Interviewer: The target is the PH domain of rat Rho guanine nucleotide exchange factor 28.

Target sequence: ALLHDGLVYWKTATGRFKDILALLLTDVLLFLQEKDQKYIFAAVDQKPSVISLQKLIAREVANEERGMFLISASSAGPEMYEIHTSSKEERNNWMRRIQQAVE

Starting nanobody: QWQLVESGGGLVQAGGSLRLSCTASGFTFSDAITGWYRQTAGNEREWVALILFGGGPNYADSVKGRFTISRDNAKNTVYLQMNSLKPEDTAVYYCTADRRVRGRPWTEYWGQGTPVTVSS

Predicted complex (target, then binder):
Amino acid sequence: ALLHDGLVYWKTATGRFKDILALLLTDVLLFLQEKDQKYIFAAVDQKPSVISLQKLIAREVANEERGMFLISASSAGPEMYEIHTSSKEERNNWMRRIQQAVE
Amino acid sequence: QWQLVESGGGLVQAGGSLRLSCTASGFTFSDAITGWYRQTAGNEREWVALILFGGGPNYADSVKGRFTISRDNAKNTVYLQMNSLKPEDTAVYYCTADRRVRGRPWTEYWGQGTPVTVSS
């Protein structure tokens, strides 16, 4: 099945943004970073960069139309990601695609 | 025409080991994100391991430290070394490849599945 990808911006705990290639695959959402002209799994805030879509929750960020929160379950407890996109339309597209993949 | 062919599944006692192989034809694994998923008798499917285009593996928590994914680009083959097997590892294991050709959407390829049974 065809999936989705795009450049997104992961807001770190310090409030900085990291450029992330997000790939929505079967059952997982991957966050990748470019390092030394190769893609690696994102290493941000020591959070997992392979996120199970099972039980993944996406919510709008209040007063930021380009932002969404992703809340995942993991064996070490829940994780929250704040992800921004370049436009409201792109944010809405990501939220829709994630909701469809979860269901 | 694209194809993934898995092998190496079978019956093994708990604590044992198996090595799964998956060979691709019609595309090159170095151009793809490759990995393994498994599906249990209850139709629960979960990712097991992934390896990126240029290397760099990642694992589900349930198999971390016991399973190792690797890729041999010369043989166009990805492997899953499964050690310290447990009965809960019993599943059909599927090889996958996720590939993007320039100007086209991502395409995901799946193998036929290779059953693994871990007896207590």

Designer: All structures and changes in binding here are predictions, not measurements.

Interviewer: With each chain numbered sequentially, what does G56→V/N58→L/E108→N do to the binder?

Designer: In CDR2, G56 grazes target F41, and N58 rests against target F41 and V50. In CDR3, E108 hydrogen-bonds to target T26. Predicted binding is much weaker, so the starting design remains the incumbent. The mutant cannot be placed reliably, leaving no contacts to show which replacement is responsible.

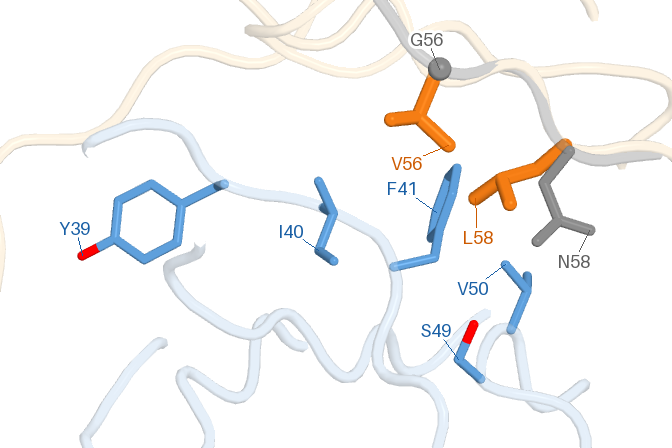
N58→L and G56→V are overlaid on the earlier pose, with old side chains gray, new ones orange, and target residues, including F41 and V50, blue. In every panel, a dashed line is a polar contact in that particular model; the text counts only contacts that most of the models share.

Interviewer: What about P57→M/N58→F?

Designer: Binder P57 only brushes target F41, while N58 contacts both F41 and V50. The calculation strongly disfavors the pair and finds no dependable pose. Losing proline's rigidity or adding a bulky ring might disturb CDR2, but those effects cannot be separated.

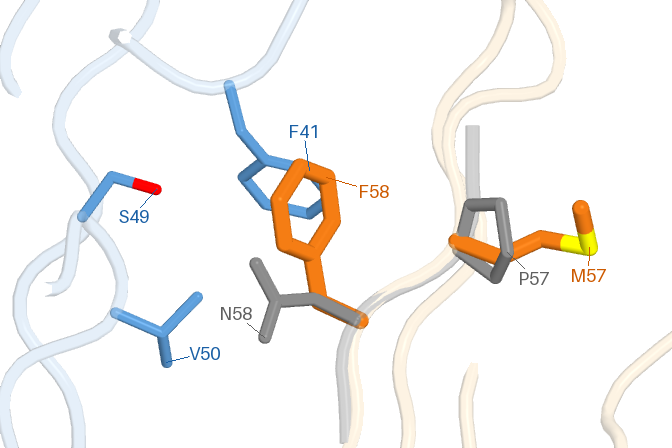
N58→F and P57→M are overlaid on the earlier pose near target F41, S49 and V50.

Interviewer: And P105→S/E108→V, in CDR3?

Designer: P105 has no lasting contact, and E108 bonds to target T26. This mutant is inferior by the score. S105 stays uninvolved, V108 lies against target L3, and framework Y37 loses its packing against T26. Valine's side chain cannot hydrogen-bond, which plausibly costs more than its nonpolar contact returns.

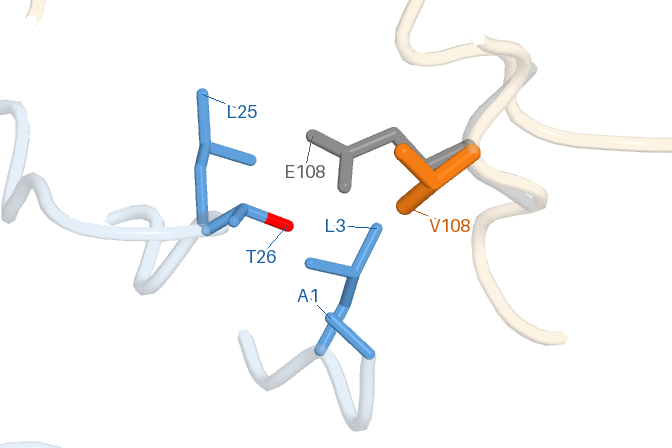
E108→V is shown with target A1, L3, L25 and T26.

Interviewer: How does P105→R/T107→Y fare?

Designer: Neither old residue touches the target consistently. Predicted binding is stronger, and this mutant becomes the incumbent. R105 lies against target L2, and Y107 skims A1 and L3. Framework E44 and R45 gain contacts with target Q54, although Y37 lets go of T26. The longer side chains may help by reaching the start of the target chain, but neither earns the credit alone.

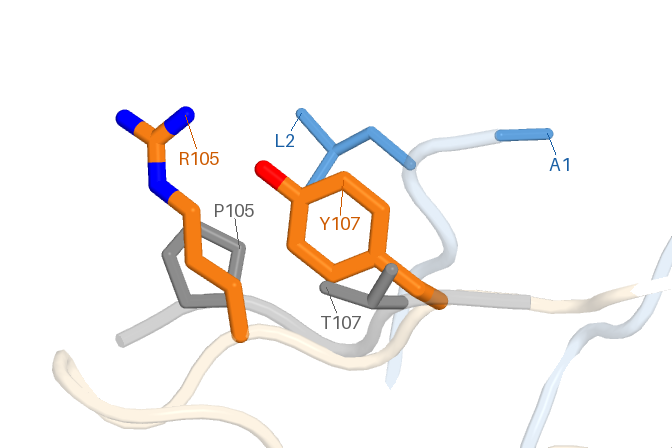
T107→Y and P105→R appear beside target A1 and L2.

Interviewer: What happens with F53→P/N58→R/R100→K?

Designer: Binder F53 leans on target Y39. N58 touches target F41 and V50 and now hydrogen-bonds to S49, while R100 forms a salt bridge with target D5. The combination is predicted to be highly deleterious. No trustworthy complex emerges, so contacts cannot explain why.

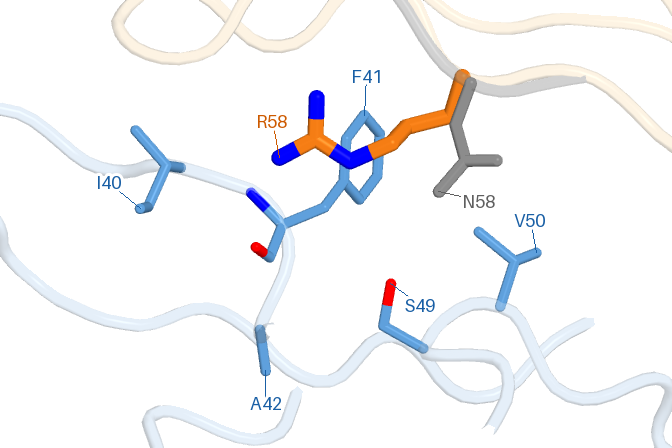
N58→R is superimposed on the earlier pose near target F41, S49 and V50.

Interviewer: And just N58→R/R100→K?

Designer: The same contacts of N58 and R100 are at stake, with F53 retained. Predicted binding is again far weaker, and the placement is uncertain. The proline is therefore not needed for the loss. Lysine keeps the positive charge but is shorter than arginine and might reach target D5 less well, though R58 could also contribute.

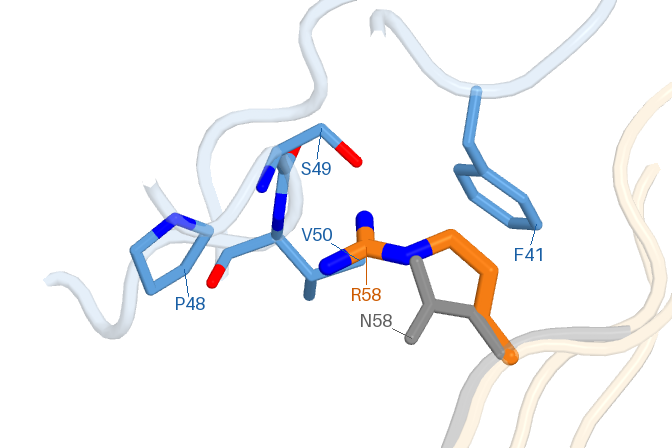
N58→R is overlaid on the earlier pose beside target F41, P48, S49 and V50.

Interviewer: What does L52→D/D98→L do?

Designer: Binder L52 sits against target L32, I40 and F41, and D98, in CDR3, against L25. The calculation disfavors this mutant. D52 keeps I40 and F41 and bonds to the F41 backbone, but loses L32, while L98 still meets L25. The binder shifts, breaking the salt bridge from its R45 to target D27. Putting a carboxylate in a hydrophobic patch is a likely cost.

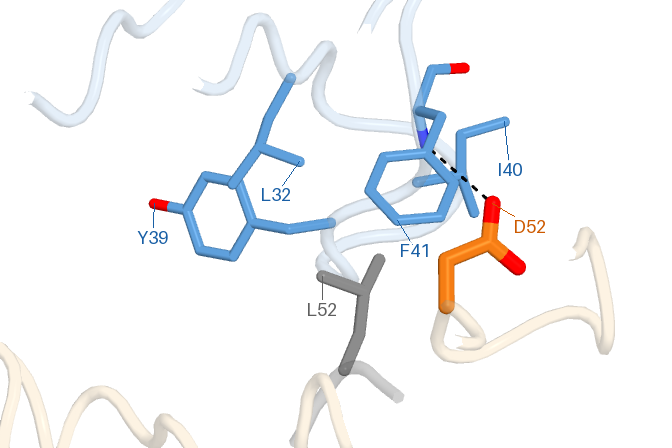
L52→D is shown among target L32, Y39, I40 and F41.

Interviewer: How about N58→M/W106→L?

Designer: N58 contacts target F41, S49 and V50. W106, in CDR3, covers target L3, D5 and L23, with a hydrogen bond to D5 and a backbone bond to L3. The mutant is far inferior by the score. In a shifted pose, M58 keeps F41 and V50 but lacks the S49 bond, and L106 has no stable contact. Leucine is probably too small to replace the broad indole.

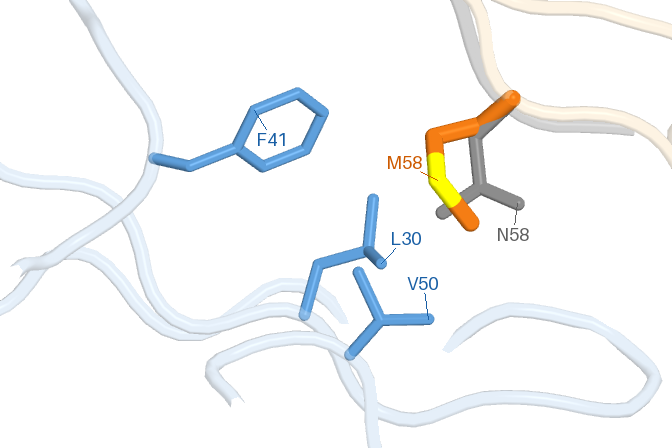
N58→M appears near target L30, F41 and V50, with the old binder overlaid on the new pose.

Interviewer: What comes of D98→L/E108→D?

Designer: D98 touches target L25. E108 pairs backbones with target A1, rests on L3 and hydrogen-bonds to both the side chain and backbone of T26. Predicted binding is weaker. L98 keeps L25, but D108 lies against A1 and L2 without those hydrogen bonds, and the binder moves. Aspartate, one carbon shorter, may not reach T26.

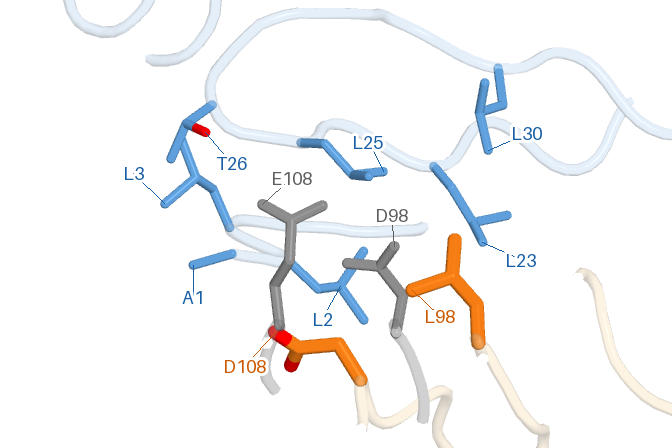
E108→D and D98→L are drawn with target residues including A1, L2, L25 and T26.

Interviewer: And N58→R/D98→L/R105→G?

Designer: N58 meets target F41, S49 and V50, D98 meets L25, and R105 meets L2. The calculation heavily disfavors this set. R58 and L98 preserve the packing, but the S49 bond goes and G105 contacts nothing steadily. The pose changes, and binder R45 loses target D27 and Q54. Glycine may loosen CDR3 as well as removing a contact.

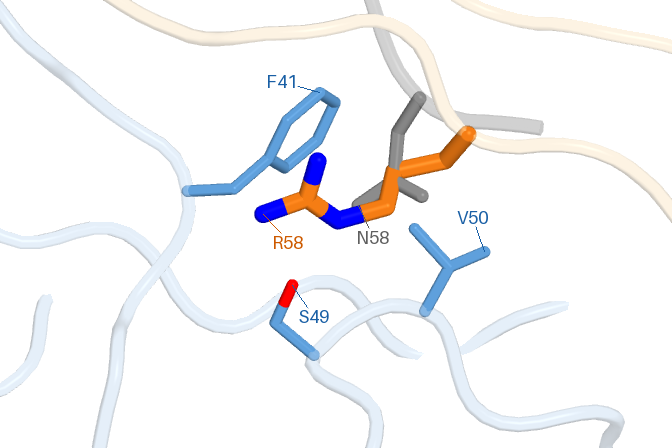
N58→R is shown with target F41, S49 and V50.

Interviewer: What about T34→M/N58→R/E108→Q?

Designer: T34, in CDR1, has no regular target contact. N58 touches target F41, S49 and V50, and E108 engages A1, L3 and T26. This mutant is superior by the score and takes over as the incumbent. M34 remains out of contact, R58 lies on F41 and V50, and Q108 keeps its partners, though not the bond to the T26 backbone. Framework Y37 regains T26, and the W47 backbone bonds to target D27.

Glutamine offers glutamate's reach without its charge, which may suit a site beside the acidic D27, although no replacement is isolated here. R58 is evidently acceptable in this setting, casting more suspicion on its earlier companions K100 and G105.

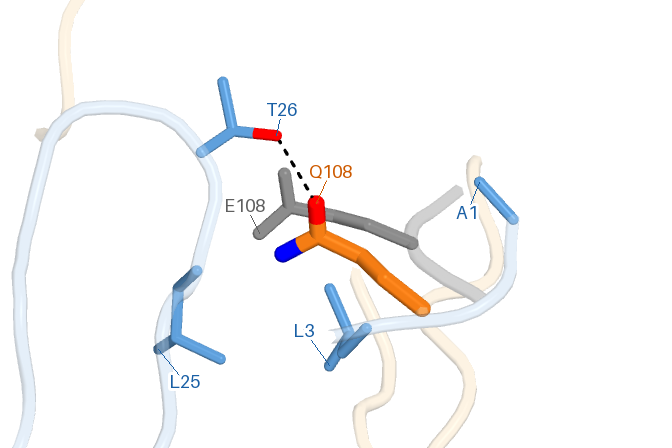
E108→Q appears with target A1, L3, L25 and T26.

Interviewer: How does F53→P/D98→L compare?

Designer: F53 rests on target Y39, and D98 on L25. The pair is predicted to be roughly neutral, so the incumbent stays. P53 gives up Y39, L98 retains L25, and binder Y37 moves from target T26 to D27. Either the aromatic contact matters little, or the leucine offsets its loss.

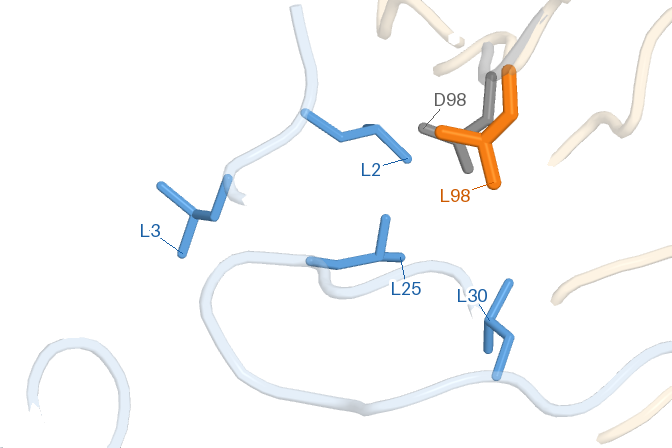
D98→L is shown with target L2, L3, L25 and L30.

Interviewer: What follows from L52→W/F53→R?

Designer: L52 nestles against target L32, I40 and F41, and F53 against Y39. Predicted binding is much weaker. W52 touches Y39, I40 and F41 but not L32, and R53 comes close to target K38. Repulsion between those positive charges is a likely cause, and tryptophan may also fit the patch poorly.

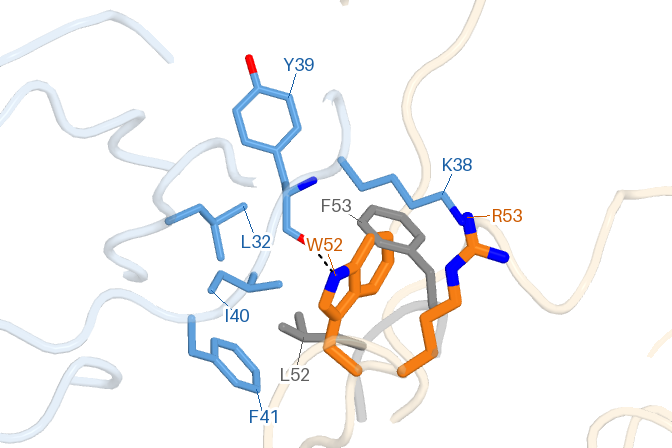
L52→W and F53→R are drawn with target L32, K38, Y39, I40 and F41.

Interviewer: And R99→I/Q108→E?

Designer: R99, in CDR3, makes no persistent contact, while Q108 engages target A1, L3 and T26. The mutant is predicted to be strongly deleterious and has no reliable docking position. Restoring the negative charge may hurt, but earlier incumbents dock with E108, so R99 might have an indirect role in shaping the loop.

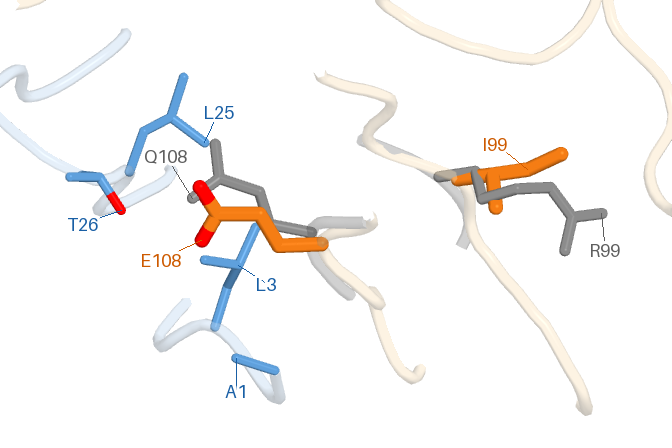
Q108→E and R99→I are overlaid on the earlier pose with target A1, L3, L25 and T26.

Interviewer: What does P57→T/D98→L give?

Designer: P57 now has no consistent contact, and D98 lies against target L25. The calculation favors this mutant, making it the incumbent. T57 grazes target F41, and L98 stays on L25. Binder L50 gains target L30 and Q108 bonds to the T26 backbone, while binder F53 and R105 lose Y39 and L2, respectively.

Leucine should suit the nonpolar L25 better than aspartate does. Yet the other mutants carrying L98 are neutral or disfavored, so either their companions mask a benefit or T57 contributes here.

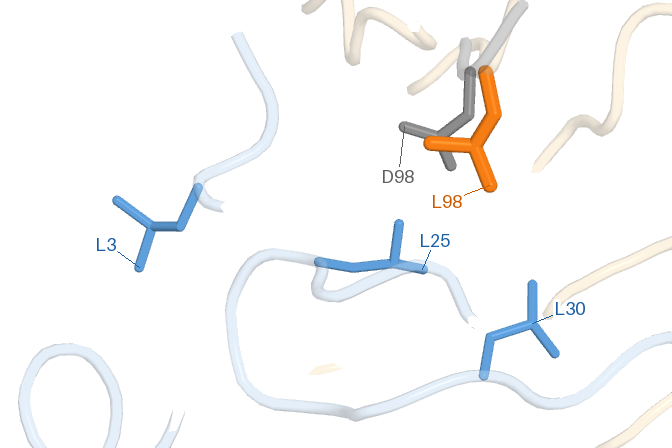
D98→L appears beside target L3, L25 and L30.

Interviewer: How about R105→I/W106→T/Q108→L?

Designer: R105 currently has no steady partner. W106 spans target L2, D5, L21, L23 and Y39, and Q108 bonds to the side chain and backbone of T26. By the score, the mutant is far inferior. I105 finds target L23 and L108 finds A1, but T106 has no lasting contact, and both position 108 and binder Y37 lose T26. The new nonpolar contacts apparently cannot make up for the indole and the hydrogen bonds.

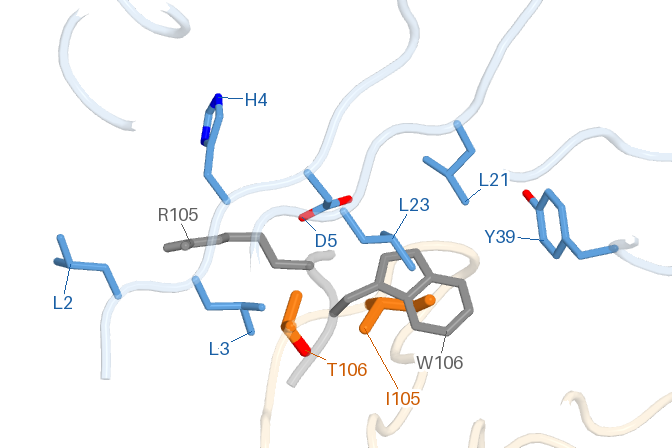
W106→T and R105→I are shown with target residues including L2, D5, L21, L23 and Y39.

Interviewer: Which design comes out best overall?

Designer: The one carrying T34→M/P57→T/N58→R/D98→L/P105→R/T107→Y/E108→Q. Its predicted binding is far stronger than the starting design's, and its interface is modelled with confidence.

Final sequence: QWQLVESGGGLVQAGGSLRLSCTASGFTFSDAIMGWYRQTAGNEREWVALILFGGGTRYADSVKGRFTISRDNAKNTVYLQMNSLKPEDTAVYYCTALRRVRGRRWYQYWGQGTPVTVSS

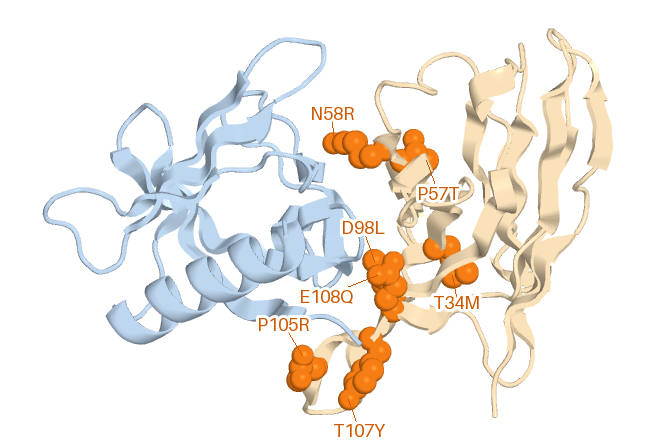
The whole final complex shows the target in pale blue and the binder in pale orange, with side chains that differ from the start as orange spheres.

Interviewer: What does this target want from a binder?

Designer: The predictions favor nonpolar cover for its hydrophobic strands, with hydrogen bonds to the adjoining loops. Binder L50 and L52 together cover target L30, I40 and F41, L98 meets L25, and the long R58 side chain lies on F41 and V50. Position 106 appears to need a broad aromatic over target L21 and L23, and position 108 a polar side chain long enough to bond to target T26, with glutamine in the best designs. The framework carries contacts too: Y37 and W110 meet target T26, W47 meets D27, V28 and V50, and D61 bonds to S75.

The calculation disfavors mutants with charge or great bulk at binder position 52, positive charge near target K38, a smaller residue at 106, or a short or nonpolar one at 108. Changes at 58 call for caution, since most mutants carrying one are strongly disfavored. Because every mutant combines replacements, each of these preferences remains an inference.